# Designing a minibinder against an Iodobacter BLUF domain-containing protein

Target sequence: MSDLHSLIYVSTATHLMTDAELETLLQGAVEQNNKNDVTGVLLYNDGDFMQCLEGPEHILRETFKRISRSSRHSGIICLFDEKISKRSFSDWHMGYAKTSKSQMLALSSAQWKKIAEAPLDEKKESEGLILLRDFWSRR

Starting minibinder: SPLSARKRNKRILKKSNPKQSSRTVGYFQLFIHDYAKENGKPDFVVEDISDKEVEKLVKLFEKEYLQ

Predicted starting complex, target first:
Amino acid sequence: MSDLHSLIYVSTATHLMTDAELETLLQGAVEQNNKNDVTGVLLYNDGDFMQCLEGPEHILRETFKRISRSSRHSGIICLFDEKISKRSFSDWHMGYAKTSKSQMLALSSAQWKKIAEAPLDEKKESEGLILLRDFWSRR
Amino acid sequence: SPLSARKRNKRILKKSNPKQSSRTVGYFQLFIHDYAKENGKPDFVVEDISDKEVEKLVKLFEKEYLQ
């Protein structure tokens, strides 16, 4: 296994997603990421996706290639593509955050909120996590 | 690819901002996304713009975010 890597992108959903569509997307991501040693979080706000992926570089490249081909979104822009020393989401095969009445989505959003609002040690935290927290705080 | 476009944009950004962190590159790329969306182009393909257009976006980004 080569170096641990992180990749973050933003994109625009091709339509505003329902909670049911987001739950389906999240369940599929969790299943795939568990099999591939990928962790991360998917953020959704008002038609914008932002996703952080962590894992072996070659797997992240393959995963991102599939994501880039998806018709669910467009306007994909990579924000971060770097080696990292430690996972920020080591227990998360894909977390999720959105304001939602879905019980599944609400629970996942609460878990993200704890990370997003925790005291930040910039000396120890990855540049990608800092970027992700700043994105969320501005929404 | 979005990855190769990021490498190009990082290179262009660094010409006038040689000390920027990986976060600054990320903020620039997010600025491009938001700028395109605000101008009615949410499906904007960042790979297709010229280096000259990226240089213009760098100047806008510097004015808004680095002053």

All structures and binding effects described here are computed predictions, and none has been measured.

## Trial 1: Binder position 65

The mutation puts methionine in place of Tyr65, a residue in the binder's third helix with no stable contact with the target. It is predicted to make no real difference to binding, and the starting design remains the running best. Methionine finds no lasting partner either, which is likely why the exchange matters so little.

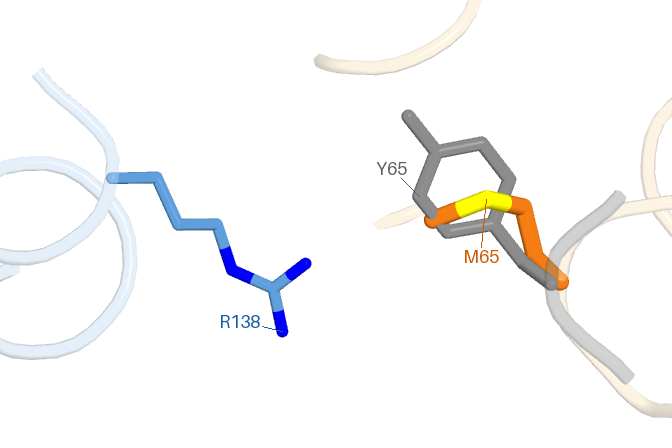
Methionine in place of Tyr65 near target Arg138, with the old side chain gray, the new one orange and target residues blue. Throughout, dashed lines are the polar contacts of just the one model drawn; only those that persist from model to model count as bonds in the text.

## Trial 2: Binder position 33

Phenylalanine goes in place of His33, which sits in the second helix against the target's strand residues Val10 and Ser11. The predicted binding outcome, compared with the running best, is a large loss, and the mutation is dropped. The variant cannot be placed reliably on the target. Phenylalanine keeps a ring while giving up histidine's polar nitrogens, but the contacts do not explain why this sequence fares so poorly.

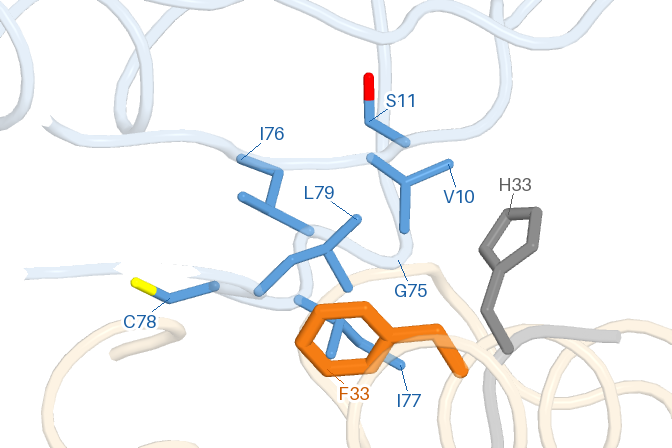
Phenylalanine in place of His33, overlaid on the earlier pose, with target Val10, Ser11 and Ile77.

## Trial 3: Binder position 32

This trial puts threonine in place of Ile32, a second-helix residue resting on target Ile77. The computed verdict is sharply reduced binding, so isoleucine stays. No dependable model of the complex emerges. Threonine is also branched, but it is smaller and carries a hydroxyl, so it probably covers the target's hydrophobic side chain less well.

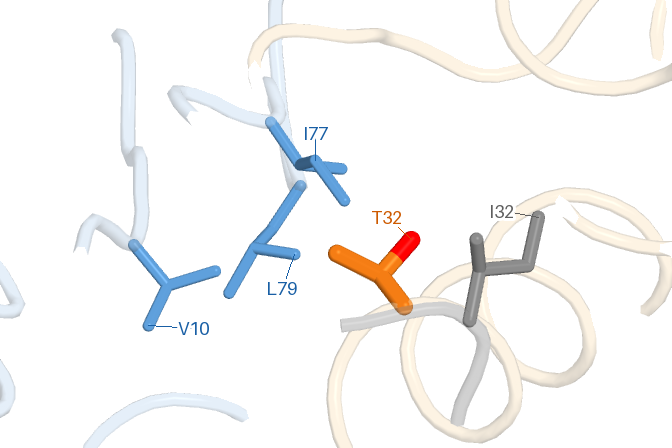
Threonine in place of Ile32, overlaid on the earlier pose, with target Val10, Ile77 and Leu79.

## Trial 4: Binder positions 27 and 43

Two mutations come together: phenylalanine in place of Tyr27 and serine in place of Asp43. Tyr27, in the second helix, lies against target Leu131 and Asp134 and hydrogen-bonds to the latter. Asp43, in a loop, only grazes target Ser74 and Gly75.

Introduced into the running best, the pair produces a large predicted loss in binding, and neither is kept. The binding arrangement becomes uncertain. Losing the tyrosine hydroxyl or disturbing the loop could be responsible, and this trial cannot separate the two.

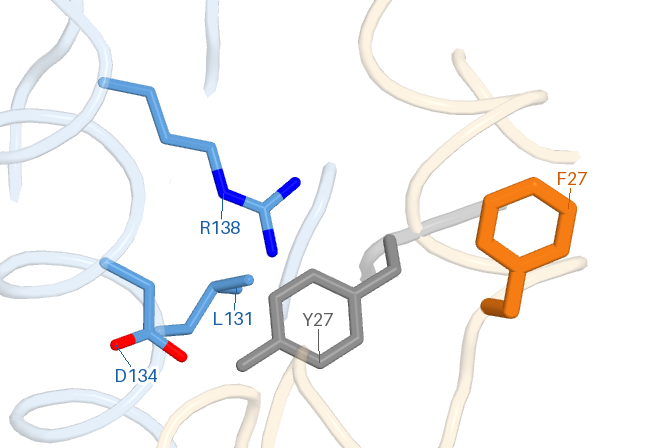
Phenylalanine in place of Tyr27, overlaid on the earlier pose, with target Leu131, Asp134 and Arg138.

## Trial 5: Binder position 43

The sole mutation is asparagine in place of Asp43, the loop residue that brushes target Ser74 and Gly75. It is expected to impair binding severely and is discarded. Again the binder has no well-defined placement. Such faint contacts do not explain the loss, though the carboxylate may help shape the binder's loop. Sensitivity here also means that trial 4 cannot be blamed on position 27 alone.

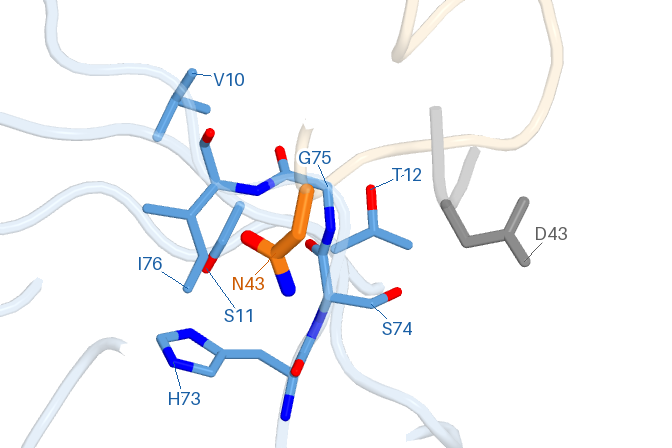
Asparagine in place of Asp43, overlaid on the earlier pose, with target Thr12, Ser74 and Gly75.

## Trial 6: Binder position 33

Aspartate goes in place of His33, whose ring meets target Val10 and Ser11. Against the running best, the modelled outcome is a large loss of binding, and the mutation is set aside. There is no trustworthy complex to inspect. A short, charged side chain is plausibly a poor match for a site that includes the hydrophobic Val10.

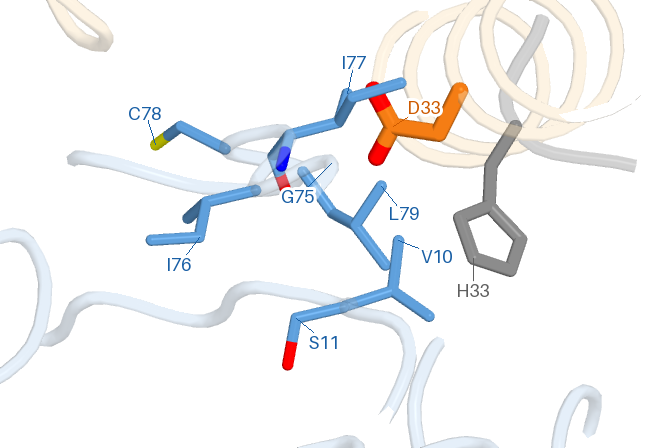
Aspartate in place of His33, overlaid on the earlier pose, with target Val10, Ser11 and Ile77.

## Trial 7: Binder position 34

This trial puts phenylalanine in place of Asp34, a second-helix residue that forms a salt bridge with target Arg139. The predicted verdict is reduced binding, so aspartate stays.

The new ring reaches target Phe135 and the salt bridge disappears. Elsewhere, binder Leu30 picks up target Leu79, while binder Leu3 loses target Leu7. These shifts suggest that the bulky ring disturbs the overall fit, although the share due to the missing charge is unclear.

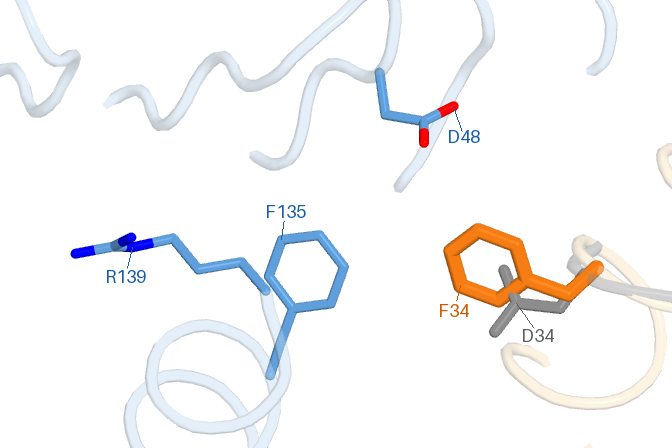
Phenylalanine in place of Asp34, with target Asp48, Phe135 and Arg139.

## Trial 8: Binder positions 3 and 23

The mutations are glutamate in place of Leu3 and tyrosine in place of Arg23. Leu3, in the first helix, nestles among target Leu7, Arg61, Phe64 and Cys78. Arg23, in the second, lies along target Ile130 and Glu127 and forms a salt bridge with the glutamate.

Added to the running best, the pair produces a steep fall in predicted binding, and both are dropped. The model offers no reliable placement. Either a charge in the largely hydrophobic site of Leu3 or a rigid ring at position 23 could account for it.

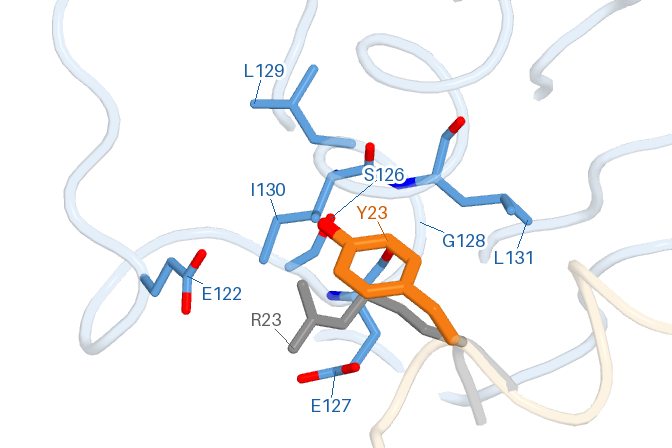
Tyrosine in place of Arg23, overlaid on the earlier pose, with target Glu127, Ile130 and Leu131.

## Trial 9: Binder position 23

Leucine goes in place of Arg23, which touches target Ile130 and pairs with target Glu127. The mutation is predicted to improve binding, and this variant becomes the running best.

Leucine keeps contact with both residues and adds target Leu131. The salt bridge goes, as do the contact between binder Arg6 and target Leu79 and the salt bridge between binder Lys10 and target Glu82. A compact hydrophobic side chain seems to suit this target helix well enough to outweigh those losses, perhaps because exposed charge pairs contribute little in water.

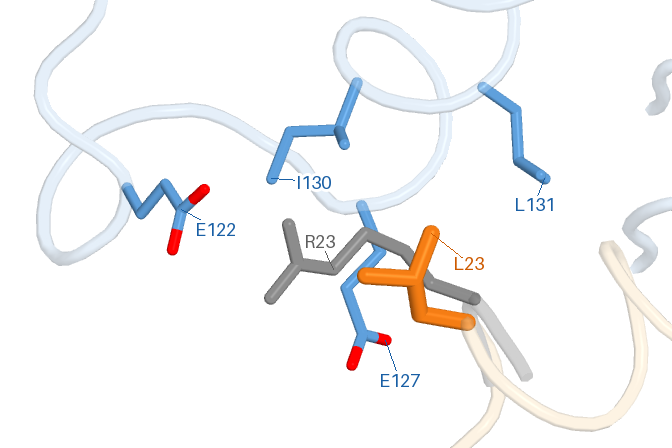
Leucine in place of Arg23, with target Glu127, Ile130 and Leu131.

## Trial 10: Binder position 6

The mutation is tyrosine in place of Arg6. From the first helix, this arginine runs along target Cys78, Phe80 and Asp81 and forms a salt bridge with Glu82. The computed outcome relative to the running best is a large loss of binding, so arginine stays. The variant settles into no convincing arrangement. A long, flexible, positive side chain likely suits this acidic stretch of strand better than a neutral ring does.

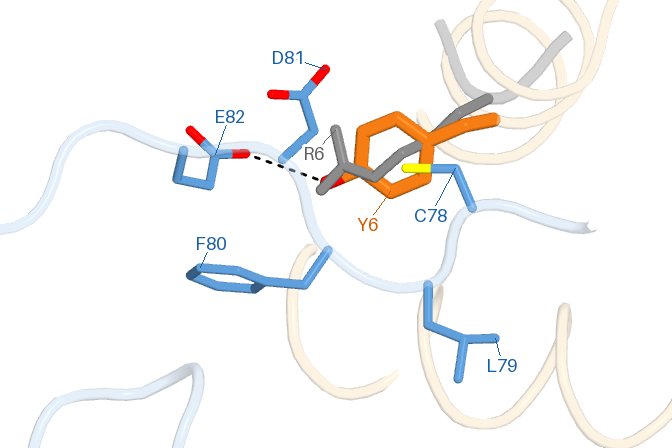
Tyrosine in place of Arg6, with target residues Cys78 through Glu82.

## Trial 11: Binder position 29

Alanine goes in place of Gln29, a second-helix residue that spans target Ile77, Cys78 and Leu79 and hydrogen-bonds to the Cys78 backbone. The predicted verdict is essentially unchanged binding, and the running best keeps glutamine.

Alanine touches only Leu79, which binder Leu30 now reaches too. The hydrogen bond appears dispensable, perhaps because the extra hydrophobic contact compensates.

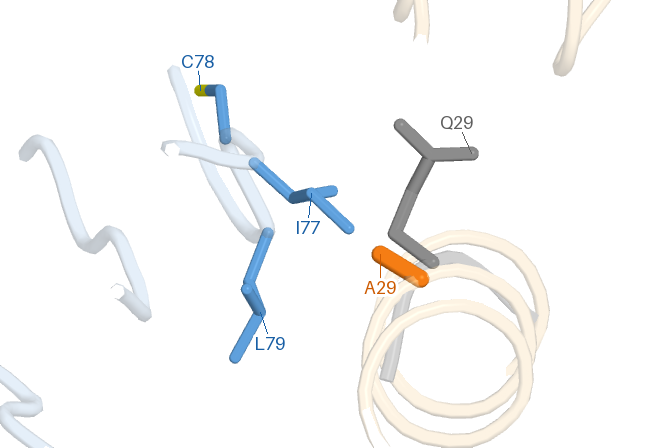
Alanine in place of Gln29, with target Ile77, Cys78 and Leu79.

## Trial 12: Binder positions 20 and 33

This trial combines glycine in place of Gln20 with phenylalanine in place of His33. Gln20 sits in a loop with no lasting target contact, while His33 rests on target Val10 and Ser11. Introduced into the running best, the pair produces a predicted gain in binding, and both are carried forward.

Gly20 also stays clear of the target. Phe33 keeps histidine's partners and adds target Asp48 and Ile77, while binder Pro42 loses its contact and backbone hydrogen bond with target Thr12. The ring may cover the strands more fully, and glycine may ease the turn into the second helix. Neither can take sole credit. Phenylalanine was predicted to be very damaging in trial 2, without Gly20 or Leu23, so its effect seems to depend on the surrounding sequence.

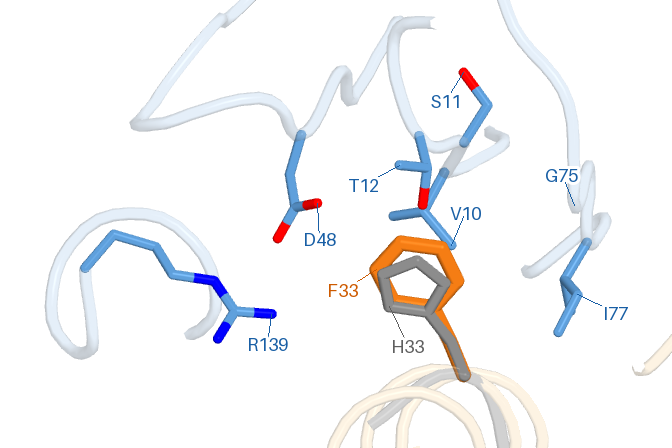
Phenylalanine in place of His33, with target Val10, Ser11, Asp48 and Ile77.

## Trial 13: Binder position 23

Phenylalanine goes in place of Leu23, which lies against target Glu127, Ile130 and Leu131. It is predicted to impair binding greatly, and leucine is retained. The complex can no longer be modelled with confidence. Hydrophobicity alone is apparently not enough here: a broad, rigid ring may fit poorly, as the tyrosine-containing pair in trial 8 also hints.

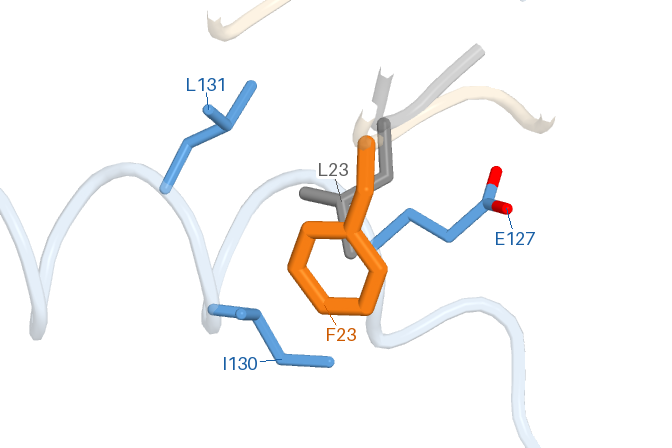
Phenylalanine in place of Leu23, overlaid on the earlier pose, with target Glu127, Ile130 and Leu131.

## Trial 14: Binder positions 34 and 37

The mutations are alanine in place of Asp34 and arginine in place of Lys37, both in the second helix. Asp34 forms a salt bridge with target Arg139, and Lys37 lies against target Asp48 and forms another. Compared with the running best, the predicted binding outcome is a wash, and neither is adopted.

Ala34 has no stable partner, Arg37 preserves the Asp48 interactions, and binder Gln29 gains contact with target Cys78. Unless arginine is compensating, the Arg139 bridge matters little, which points toward bulk as the difficulty in trial 7.

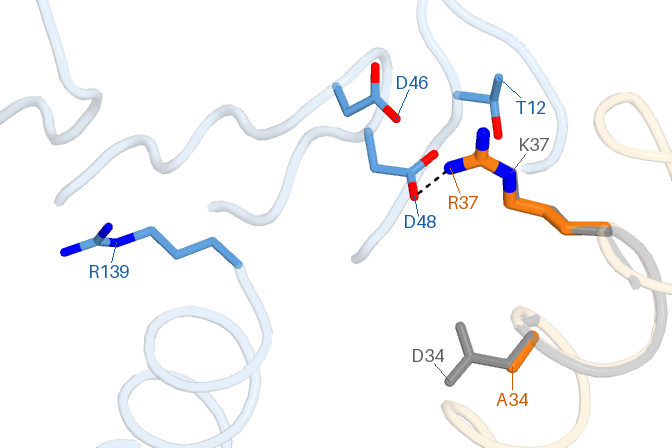
Alanine in place of Asp34 and arginine in place of Lys37, with target Asp48 and Arg139.

## Trial 15: Binder position 36

This trial puts phenylalanine in place of Ala36, a second-helix residue with no persistent target contact. The modelled verdict is improved binding, and the variant becomes the running best.

Phe36 makes no steady contact either, so its effect appears indirect. Binder Pro42 regains target Thr12 and forms a backbone-to-backbone hydrogen bond with target Gly75. Binder Gln29 gains contact with target Cys78, while binder Pro2 loses target Ile76. The ring may fill space within the binder and steady the loop that follows the helix.

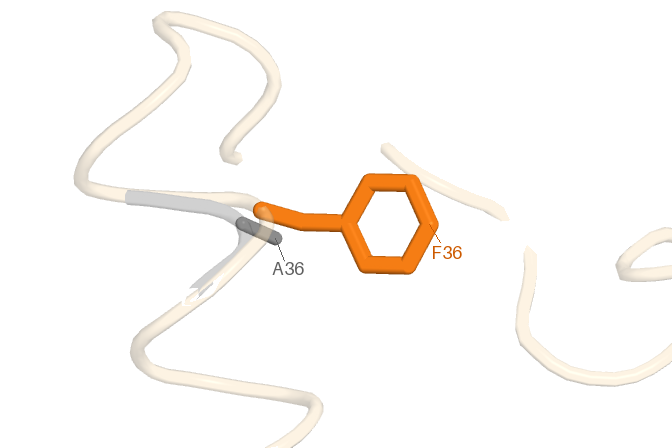
Phenylalanine in place of Ala36, with no target residue close enough to be drawn.

## Trial 16: Binder position 29

Asparagine goes in place of Gln29, which touches target Ile77, Cys78 and Leu79 and hydrogen-bonds to the Cys78 backbone. Introduced into the running best, it produces no net change in predicted binding, so glutamine stays.

The shorter amide keeps the hydrogen bond but otherwise rests only on Ile77. As with alanine, binder Leu30 picks up target Leu79, which may offset the reduced reach.

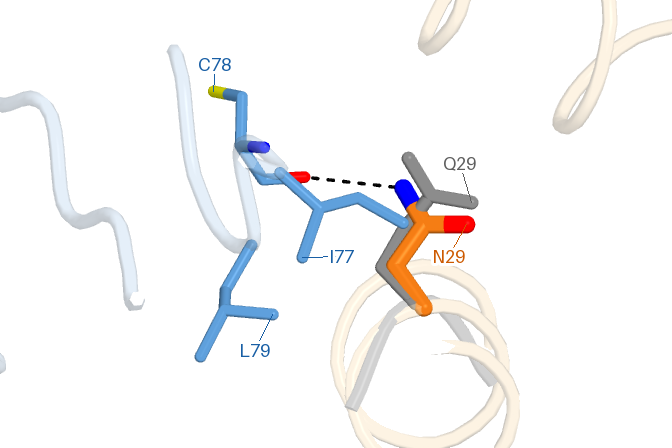
Asparagine in place of Gln29, with target Ile77, Cys78 and Leu79.

## The resulting design

The best design overall comes from trial 15 and differs from the start by Gly20, Leu23, Phe33 and Phe36. Its predicted binding is far better than that of the starting design, and its interface is modelled with confidence.

Final sequence: SPLSARKRNKRILKKSNPKGSSLTVGYFQLFIFDYFKENGKPDFVVEDISDKEVEKLVKLFEKEYLQ

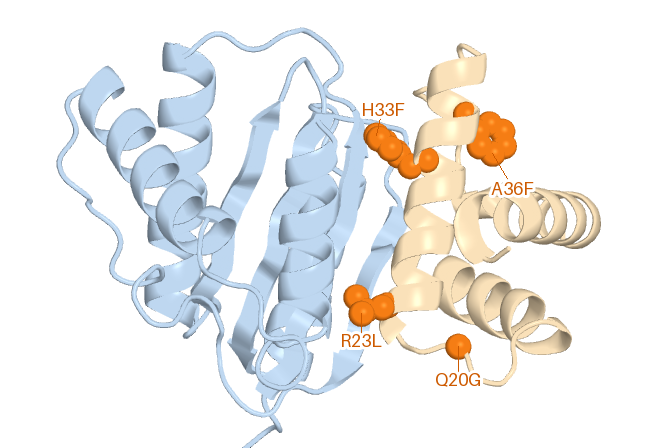
The final complex, with the target pale blue, the binder pale orange and the side chains that differ from the start as orange spheres.

## What this target wants from a binder

The predictions favor hydrophobic cover over the target's strands and neighboring helices. Binder Ile32 and Phe33 share target Ile77, while binder Leu30 meets target Val10 and Phe135. Phenylalanine at 33 is favored only in the company of Gly20 and Leu23. Position 23 prefers a compact aliphatic side chain against target Ile130 and Leu131. Binder Leu3 and Tyr27 also carry interface contacts and are sensible to keep, though neither was changed alone.

Charge is favored selectively. Binder Arg6 suits the acidic stretch at target Asp81 and Glu82, and either lysine or arginine at binder position 37 pairs with target Asp48. The salt bridges to target Glu127 and Arg139 look expendable. Binder position 29 accepts glutamine, asparagine or alanine, and position 65 accepts methionine. Residues with little or no target contact still matter, since the predictions favor phenylalanine at binder position 36 and aspartate at 43.

The binder changes to avoid, on these predictions, are aromatic rings at 6, 23 and 34, a small polar residue at 32, a negative charge at 33, and even the modest step to asparagine at 43.